# Mutating a minibinder against a Bacteroidales acyl-CoA thioesterase

Target, acyl-CoA thioesterase from Bacteroidales: MVMQEKVNNKNNKNRIVVNTPFLCTTPVQIRYTDYDMQGHINNSIYFNFFDTAKMDYFKKVRGNNMHWEDVTVVIANMNIDFYSPTRYFENVAVETQTIRLGDKSLTLVHRLVNTDDHQVKCVCSTVMVYLDPKTQQPATIPQYWRQAIRDYEGHDL

Starting binder: GKSVKITIEVTYEDSDGNEKTKTVTVTVKEGETVTENIKLDNGSSVALDFDQSIFSEGEPFAFSAKLTLYFPLDENESIRIVLNFDFSDD

The two are predicted to dock like this:
Amino acid sequence: MVMQEKVNNKNNKNRIVVNTPFLCTTPVQIRYTDYDMQGHINNSIYFNFFDTAKMDYFKKVRGNNMHWEDVTVVIANMNIDFYSPTRYFENVAVETQTIRLGDKSLTLVHRLVNTDDHQVKCVCSTVMVYLDPKTQQPATIPQYWRQAIRDYEGHDL
Amino acid sequence: GKSVKITIEVTYEDSDGNEKTKTVTVTVKEGETVTENIKLDNGSSVALDFDQSIFSEGEPFAFSAKLTLYFPLDENESIRIVLNFDFSDD
Repeated sequence: MVMQEKVNNKNNKNRIVVNTPFLCTTPVQIRYTDYDMQGHINNSIYFNFFDTAKMDYFKKVRGNNMHWEDVTVVIANMNIDFYSPTRYFENVAVETQTIRLGDKSLTLVHRLVNTDDHQVKCVCSTVMVYLDPKTQQPATIPQYWRQAIRDYEGHDL
Repeated sequence: GKSVKITIEVTYEDSDGNEKTKTVTVTVKEGETVTENIKLDNGSSVALDFDQSIFSEGEPFAFSAKLTLYFPLDENESIRIVLNFDFSDD
């Protein structure tokens, strides 16, 4: 049985909602230097967190078969919902899941969560397009990647 | 040369509680750094810094953008940001 983490309900019905369990959790750290002099959080750390989580995710999906040259993707779209500020004293991690496998594209969802109270701080969906490494043009996602993602997620993709 | 057209849609709740969307389009050429500042009617702002690492050789997954988001101190507000990337080589 896999438990569903509660999403922060701030009354926005159009927020990204994921009902399937997350199997990949990547711890990340917030540092004092992530705040500016006016006390505002430098939100560029979210992109760094998501990049770190993306790498961790694909390494887990492929296991011993992971090769950096096999991942030739570009981002076509990002949809980011910021629910609440993340503070330097919080213990946070990024949860990552594939929610859609298309012919030439896939959609990842990342959730930044506080690991102590399970509050969701931020949710990001990313549409990525696979590129043929030789032609650099959009191409069908290779079957071995497609199967690896399906095997890892264990649900209908 | 290489460039990316970025459409930035910011959806937020204005000071009256109404949902608003601001849309801005920027074009970033290879080797450029572009900063876009979007002021919102609720006192918040979004600053986006795009740099050439988006378009240069790097890690296969690497997307290099700096997003600075200034919320008011009210924790009950949320913002949705949608970025659409349209790559070209002309």

All structures and effects on binding were computed, not measured, with each outcome reflecting how a structure prediction rated the interface.

1. The first variant combined the binder mutations Tyr70Leu, Val82Trp and Asn84Val. In the binder's sixth strand, Val82 had rested against target Asn79 and Asn84 had hydrogen-bonded to target Asn77, while Tyr70 had no consistent partner. Predicted affinity decreased sharply. The binder could not be placed reliably, perhaps because tryptophan was too bulky or because valine could not replace the side-chain hydrogen bond.

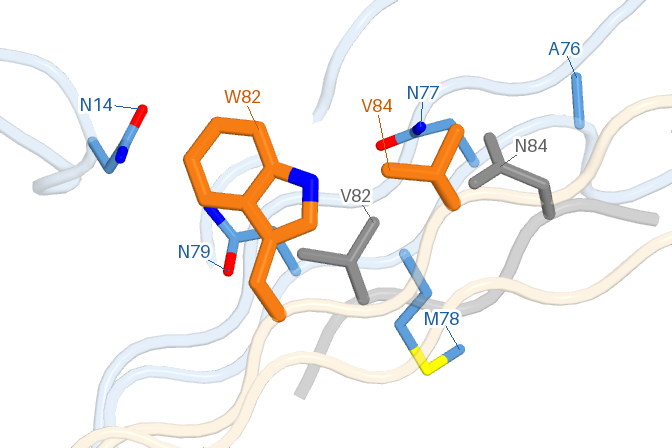
Val82Trp and Asn84Val near target Asn77 and Asn79, with old side chains in gray, new ones in orange and target residues in blue. These views use one predicted model apiece and draw its polar contacts as dashes; the text goes by what most predictions agree on, which may be fewer bonds.

2. Glu75Lys, Glu77Arg and Arg80Leu were made in the starting design. Binder Glu75 had formed a salt bridge with target Arg87, and binder Arg80 another with target Asp81, along with hydrogen bonds to target Asn14 and Asn79. Binder Glu77 had only grazed the surface. The modelled interface deteriorated, and no dependable binding position emerged. Losing both charge pairs was a plausible cause.

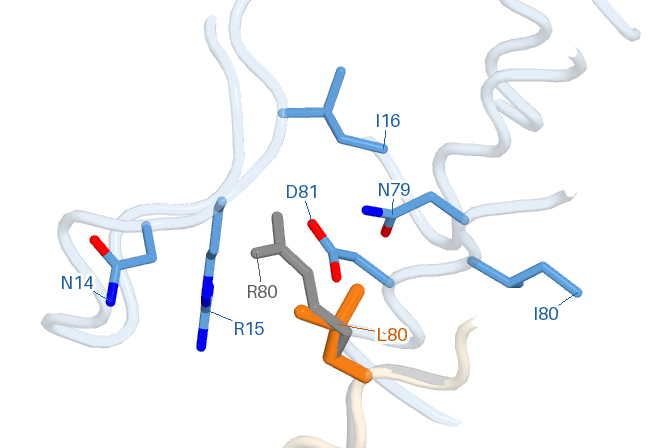
Arg80Leu, overlaid on the earlier pose, near target Asn14, Asn79 and Asp81.

3. This variant carried Tyr70Ser, Phe71Tyr and Ile81Asn. Binder Ile81 had paired its backbone with target Ile80 and leaned on target Phe82, whereas binder Phe71 had merely brushed target His40. A large decrease in predicted affinity followed, leaving the binder's placement uncertain. Polar asparagine was probably a poor neighbour for the target's aromatic ring.

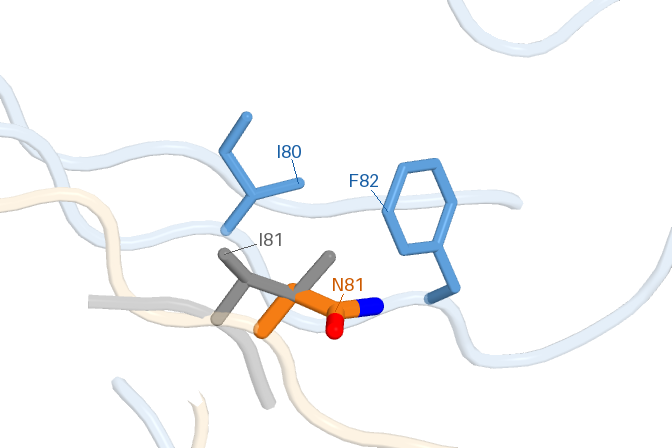
Ile81Asn beside target Ile80 and Phe82.

4. Phe61Tyr, Phe71Ser and Val82Leu came next. Phe61, in a binder loop, had nestled among target Met55, Phe58 and Val73, and the other two had lain by target His40 and Asn79. The modelled interface deteriorated severely. With no trustworthy pose the cause was unclear, although adding a hydroxyl among hydrophobic side chains may have been costly.

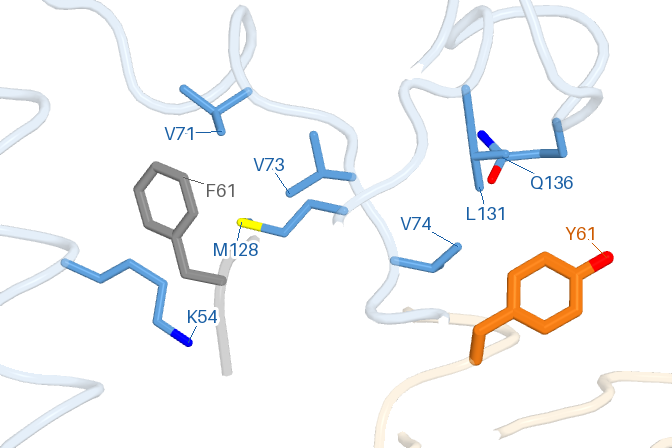
Phe61Tyr, overlaid on the earlier pose, near target Val71, Val73 and Val74.

5. Pro60Met, Leu69Tyr and Leu83His changed a binder loop and the fifth and sixth strands. The proline had touched target Trp68 and Val71, the first leucine target Asn43 and Phe82, and the second target Asn77 and Met78. Predicted affinity fell steeply, and the complex had no well-defined arrangement. Histidine may have been too polar beside target Met78, but its effect was not isolated.

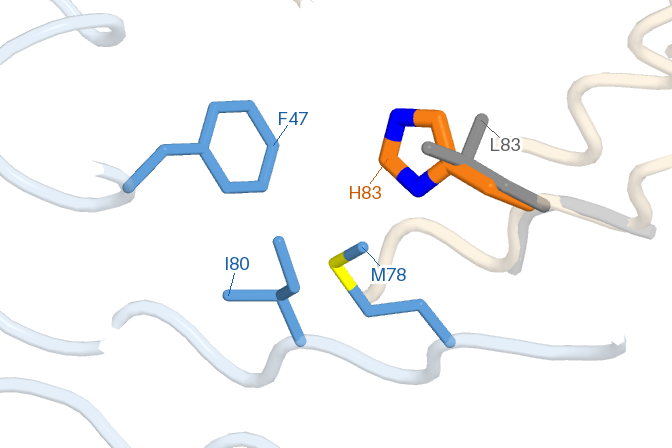
Leu83His with target Phe47, Met78 and Ile80.

6. The binder received Phe63Ser, Asn76Asp and Ile79Ala. Its Ile79 had shared a backbone hydrogen bond with target Phe82, while the two loop residues had little or no contact. The modelled interface deteriorated. The binder docked differently, with its Ser63 bonded backbone to backbone with target Ile75 and its Ala79 disengaged. Alanine, which favors strands less than isoleucine does, may have loosened the original pairing.

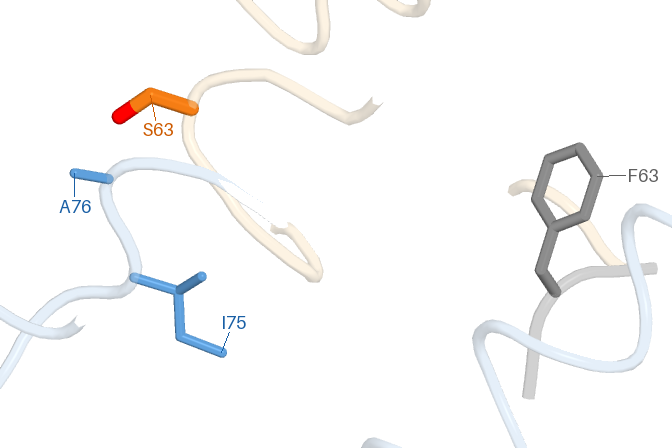
Phe63Ser near target Ile75 and Ala76, with the old binder overlaid on the new pose.

7. Tyr70Leu was combined with Leu83Gln and Asn84Asp. Binder Leu83 had lain against target Met78, and binder Asn84 had hydrogen-bonded to target Asn77. Predicted affinity decreased greatly, with no reliable docking. As in variant 5, a more polar residue at binder position 83 may have suited its nonpolar surroundings poorly.

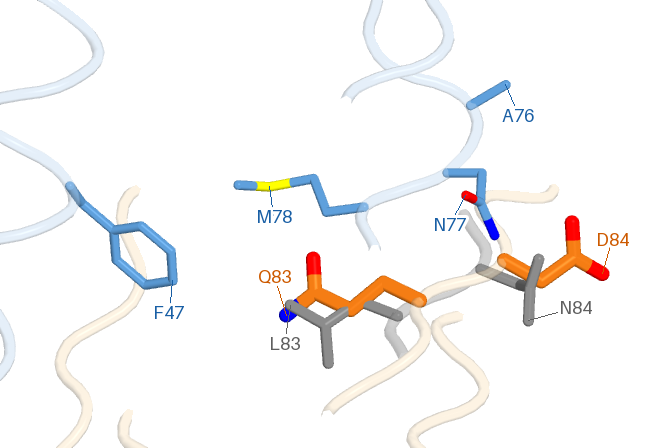
Leu83Gln and Asn84Asp, overlaid on the earlier pose, near target Phe47, Asn77 and Met78.

8. Pro60Leu, Leu69Thr and Arg80Phe replaced binder residues whose partners had included target Trp68, Phe82 and Asp81, respectively. The modelled interface deteriorated markedly, so the starting sequence remained the best design so far. No clear pose formed. As in variant 2, the salt bridge to target Asp81 was no longer possible, which may have contributed.

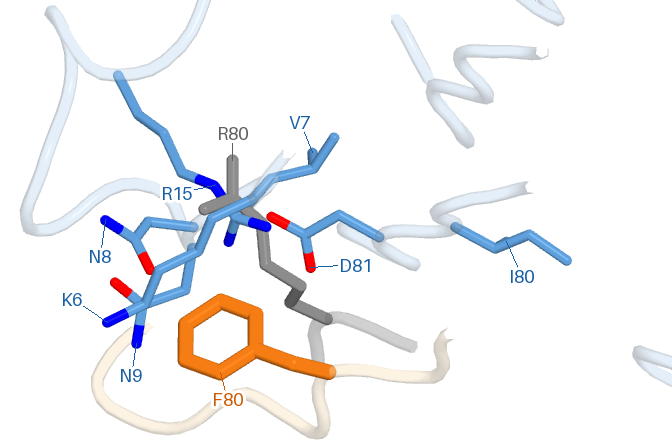
Arg80Phe with target Arg15, Ile80 and Asp81.

9. Tyr70Phe, Pro72Asp and Phe87Tyr were introduced together. Binder Tyr70 and Pro72 had lacked lasting contacts, and Phe87, late in the sixth strand, had only skimmed target Ile75. Predicted affinity increased greatly, and all three mutations were carried forward. Binder Tyr87 lay against target Val74 and Ile75 and hydrogen-bonded to the latter's backbone. Elsewhere, binder Leu73 reached target Ser84 and Pro85 and binder Ile79 settled on target Phe82, while binder Pro60 left target Val71. Tyrosine, offering both a ring and a hydroxyl, probably secured this end of the strand, though the other mutations may have helped indirectly.

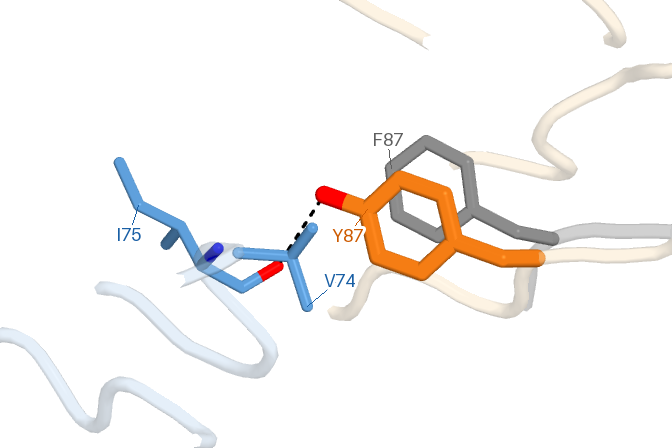
Phe87Tyr beside target Val74 and Ile75.

10. Gly17Thr, Ile79Leu and Val82Phe were added to variant 9. Binder Gly17 had no steady partner, binder Ile79 had engaged target Phe82, and binder Val82 had touched only target Asn79. The modelled interface improved, making this the best design so far. Binder Leu79 kept the isoleucine's contacts, while binder Phe82 spread across target Asn77, Met78 and Asn79. The ring's broader coverage may have outweighed packing lost elsewhere, including that of binder Leu83 against target Met78.

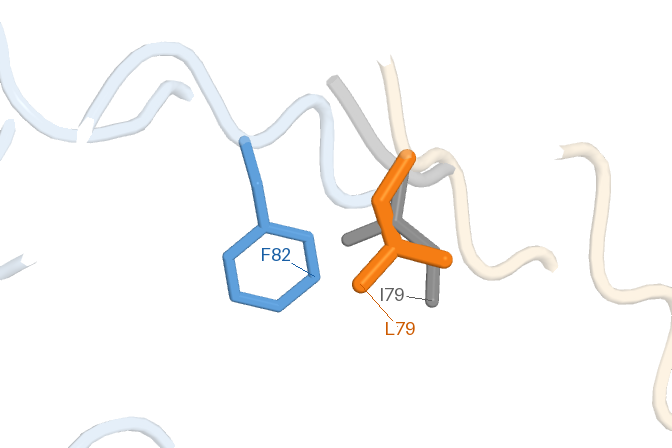
Ile79Leu beside target Phe82.

11. Glu19Asp, Phe70Tyr and Leu83Asp were made in variant 10. Of these binder residues only Leu83 had been firmly engaged, through a backbone bond to target Met78. Predicted affinity dropped sharply. The binder adopted another pose, in which its Asp83 bonded to the backbone of target Ser44 and met target Phe47. A charge was probably unwelcome at the original site, consistent with the earlier polar replacements of this leucine.

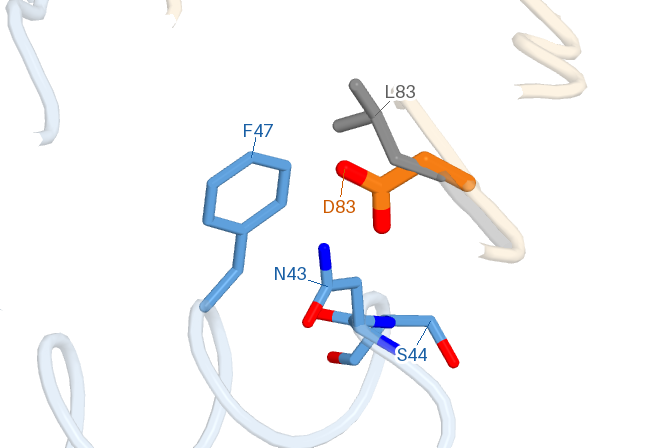
Leu83Asp near target Asn43, Ser44 and Phe47, with the old binder overlaid on the new pose.

12. Another variant joined Glu19Asp with Lys66His and Leu73Met. Binder Glu19 had grazed target Asn12, binder Lys66 had rested on target Ser44, and binder Leu73 had covered target Phe82, Ser84 and Pro85. The result was a decrease in predicted affinity. The histidine made only glancing contact, and the methionine traded target Ser84 for Tyr83. A looser fit at either site could have been responsible.

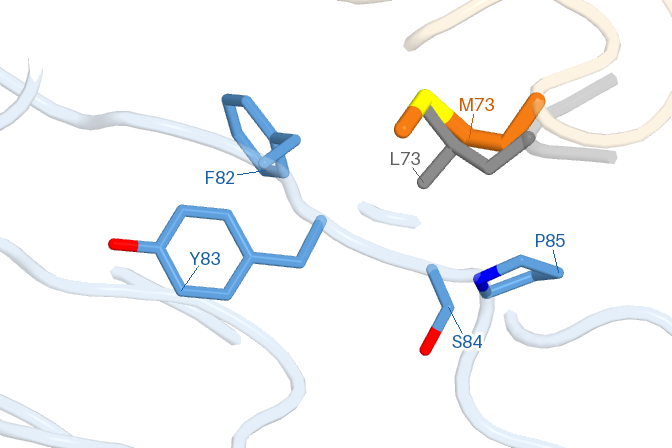
Leu73Met with target Phe82, Tyr83, Ser84 and Pro85.

13. Leu69Lys, Ser78Tyr and Asp89Phe followed. Binder Leu69 had pressed against target Phe82, while the other two had made little or no contact. The modelled interface deteriorated. The binder shifted, its Lys69 found no stable partner, and neither new ring gained a firm hold. Binder Leu48 and Leu67 also slipped off target Phe47. Putting a charge in the hydrophobic group around target Phe82 was the likeliest cause.

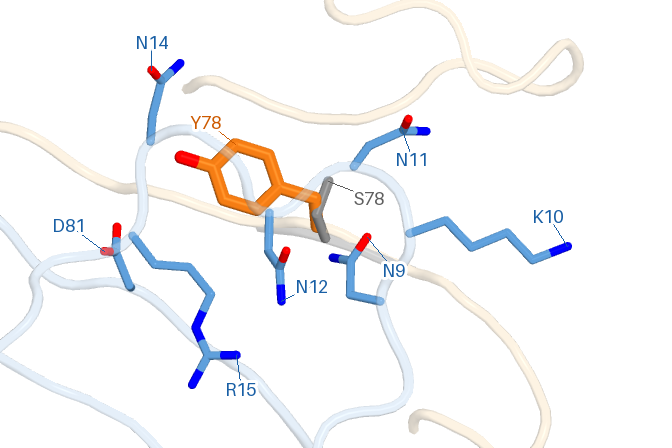
Ser78Tyr near target Asn11, Asn14, Arg15 and Asp81.

14. Phe70Tyr, Leu79Ile and Tyr87Phe restored three starting residues. Binder Leu79 had lain on target Phe82, and binder Tyr87 had touched target Val74 and bonded to the backbone of target Ile75. Predicted affinity decreased steeply. In a shifted pose, binder Phe87 scarcely reached target Ile75, and binder Ile79 kept only its backbone bond. This supported a role for the tyrosine hydroxyl without separating it from the other changes.

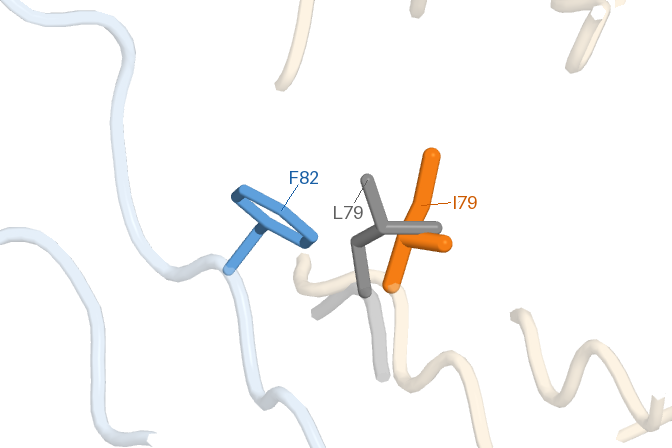
Leu79Ile beside target Phe82.

15. Thr68Glu, Leu79Ile and Phe82Val altered binder residues that had touched target Asn43, Phe82 and the stretch from Asn77 to Asn79, respectively. A large deterioration of the modelled interface followed. The binder moved: its glutamate met target Ser44, its isoleucine lost side-chain packing, and its valine reached only target Asn79. Reduced strand coverage probably mattered, but the loss exceeded the gain in variant 10, suggesting that the glutamate also hurt.

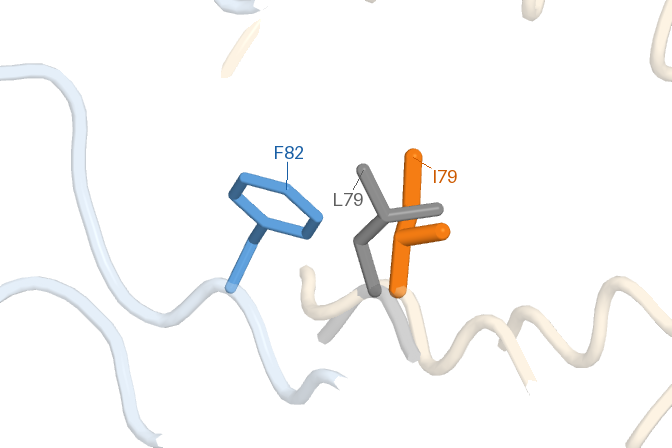
Leu79Ile with target Phe82.

16. Phe70Asp, Ile81Val and Phe82His were tested together. Binder Phe70 had no regular contact, binder Ile81 had engaged target Ile80 and Phe82, and binder Phe82 had spanned target Asn77 to Asn79. Predicted affinity decreased. The valine kept both partners, while the histidine touched target Asn77 and hydrogen-bonded to the backbone of target Met78. The pose shifted, and binder Leu73 left target Ser84 and Pro85. The new hydrogen bond apparently did not repay the lost packing.

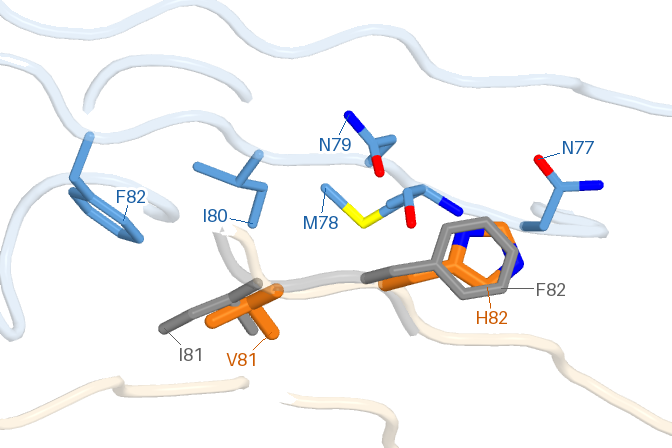
Ile81Val and Phe82His along target Asn77, Met78, Asn79, Ile80 and Phe82.

The best design overall was variant 10, with a confidently modelled interface and much higher predicted affinity than the start. It carried Gly17Thr, Tyr70Phe, Pro72Asp, Ile79Leu, Val82Phe and Phe87Tyr.

Final binder: GKSVKITIEVTYEDSDTNEKTKTVTVTVKEGETVTENIKLDNGSSVALDFDQSIFSEGEPFAFSAKLTLFFDLDENESLRIFLNFDYSDD

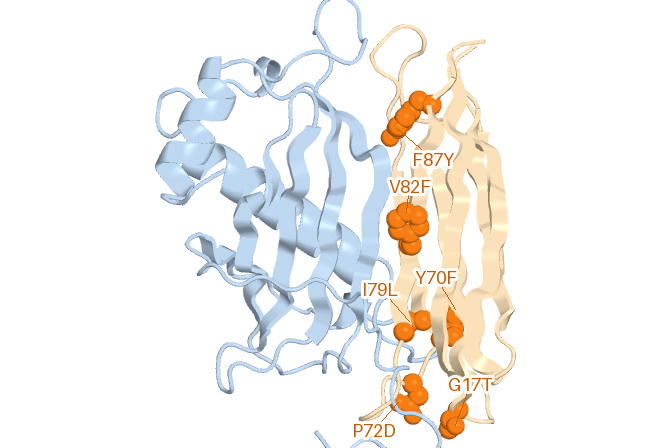
The final complex, with the target in pale blue, the binder in pale orange and side chains that differ from the start as orange spheres.

The predictions favored a binder that paired its sixth strand with the target's strand, joining the backbones of binder residues 79, 81, 83 and 85 to target Phe82, Ile80, Met78 and Ala76. Along it, they favored tyrosine at binder position 87 to bond with target Ile75, phenylalanine at binder position 82 to cover target Asn77 to Asn79, and arginine at binder position 80 opposite target Asp81. Hydrophobic binder residues Leu69, Leu73, Leu79 and Ile81 surrounded target Phe82, while binder Leu48, Ala65 and Leu67 covered target Phe47.

Variants fared worse when they put polar or charged residues at binder positions 69, 81 or 83, removed the arginine at 80, or replaced the favored rings at 82 and 87. Because mutations always came in groups, each of these preferences remained an inference.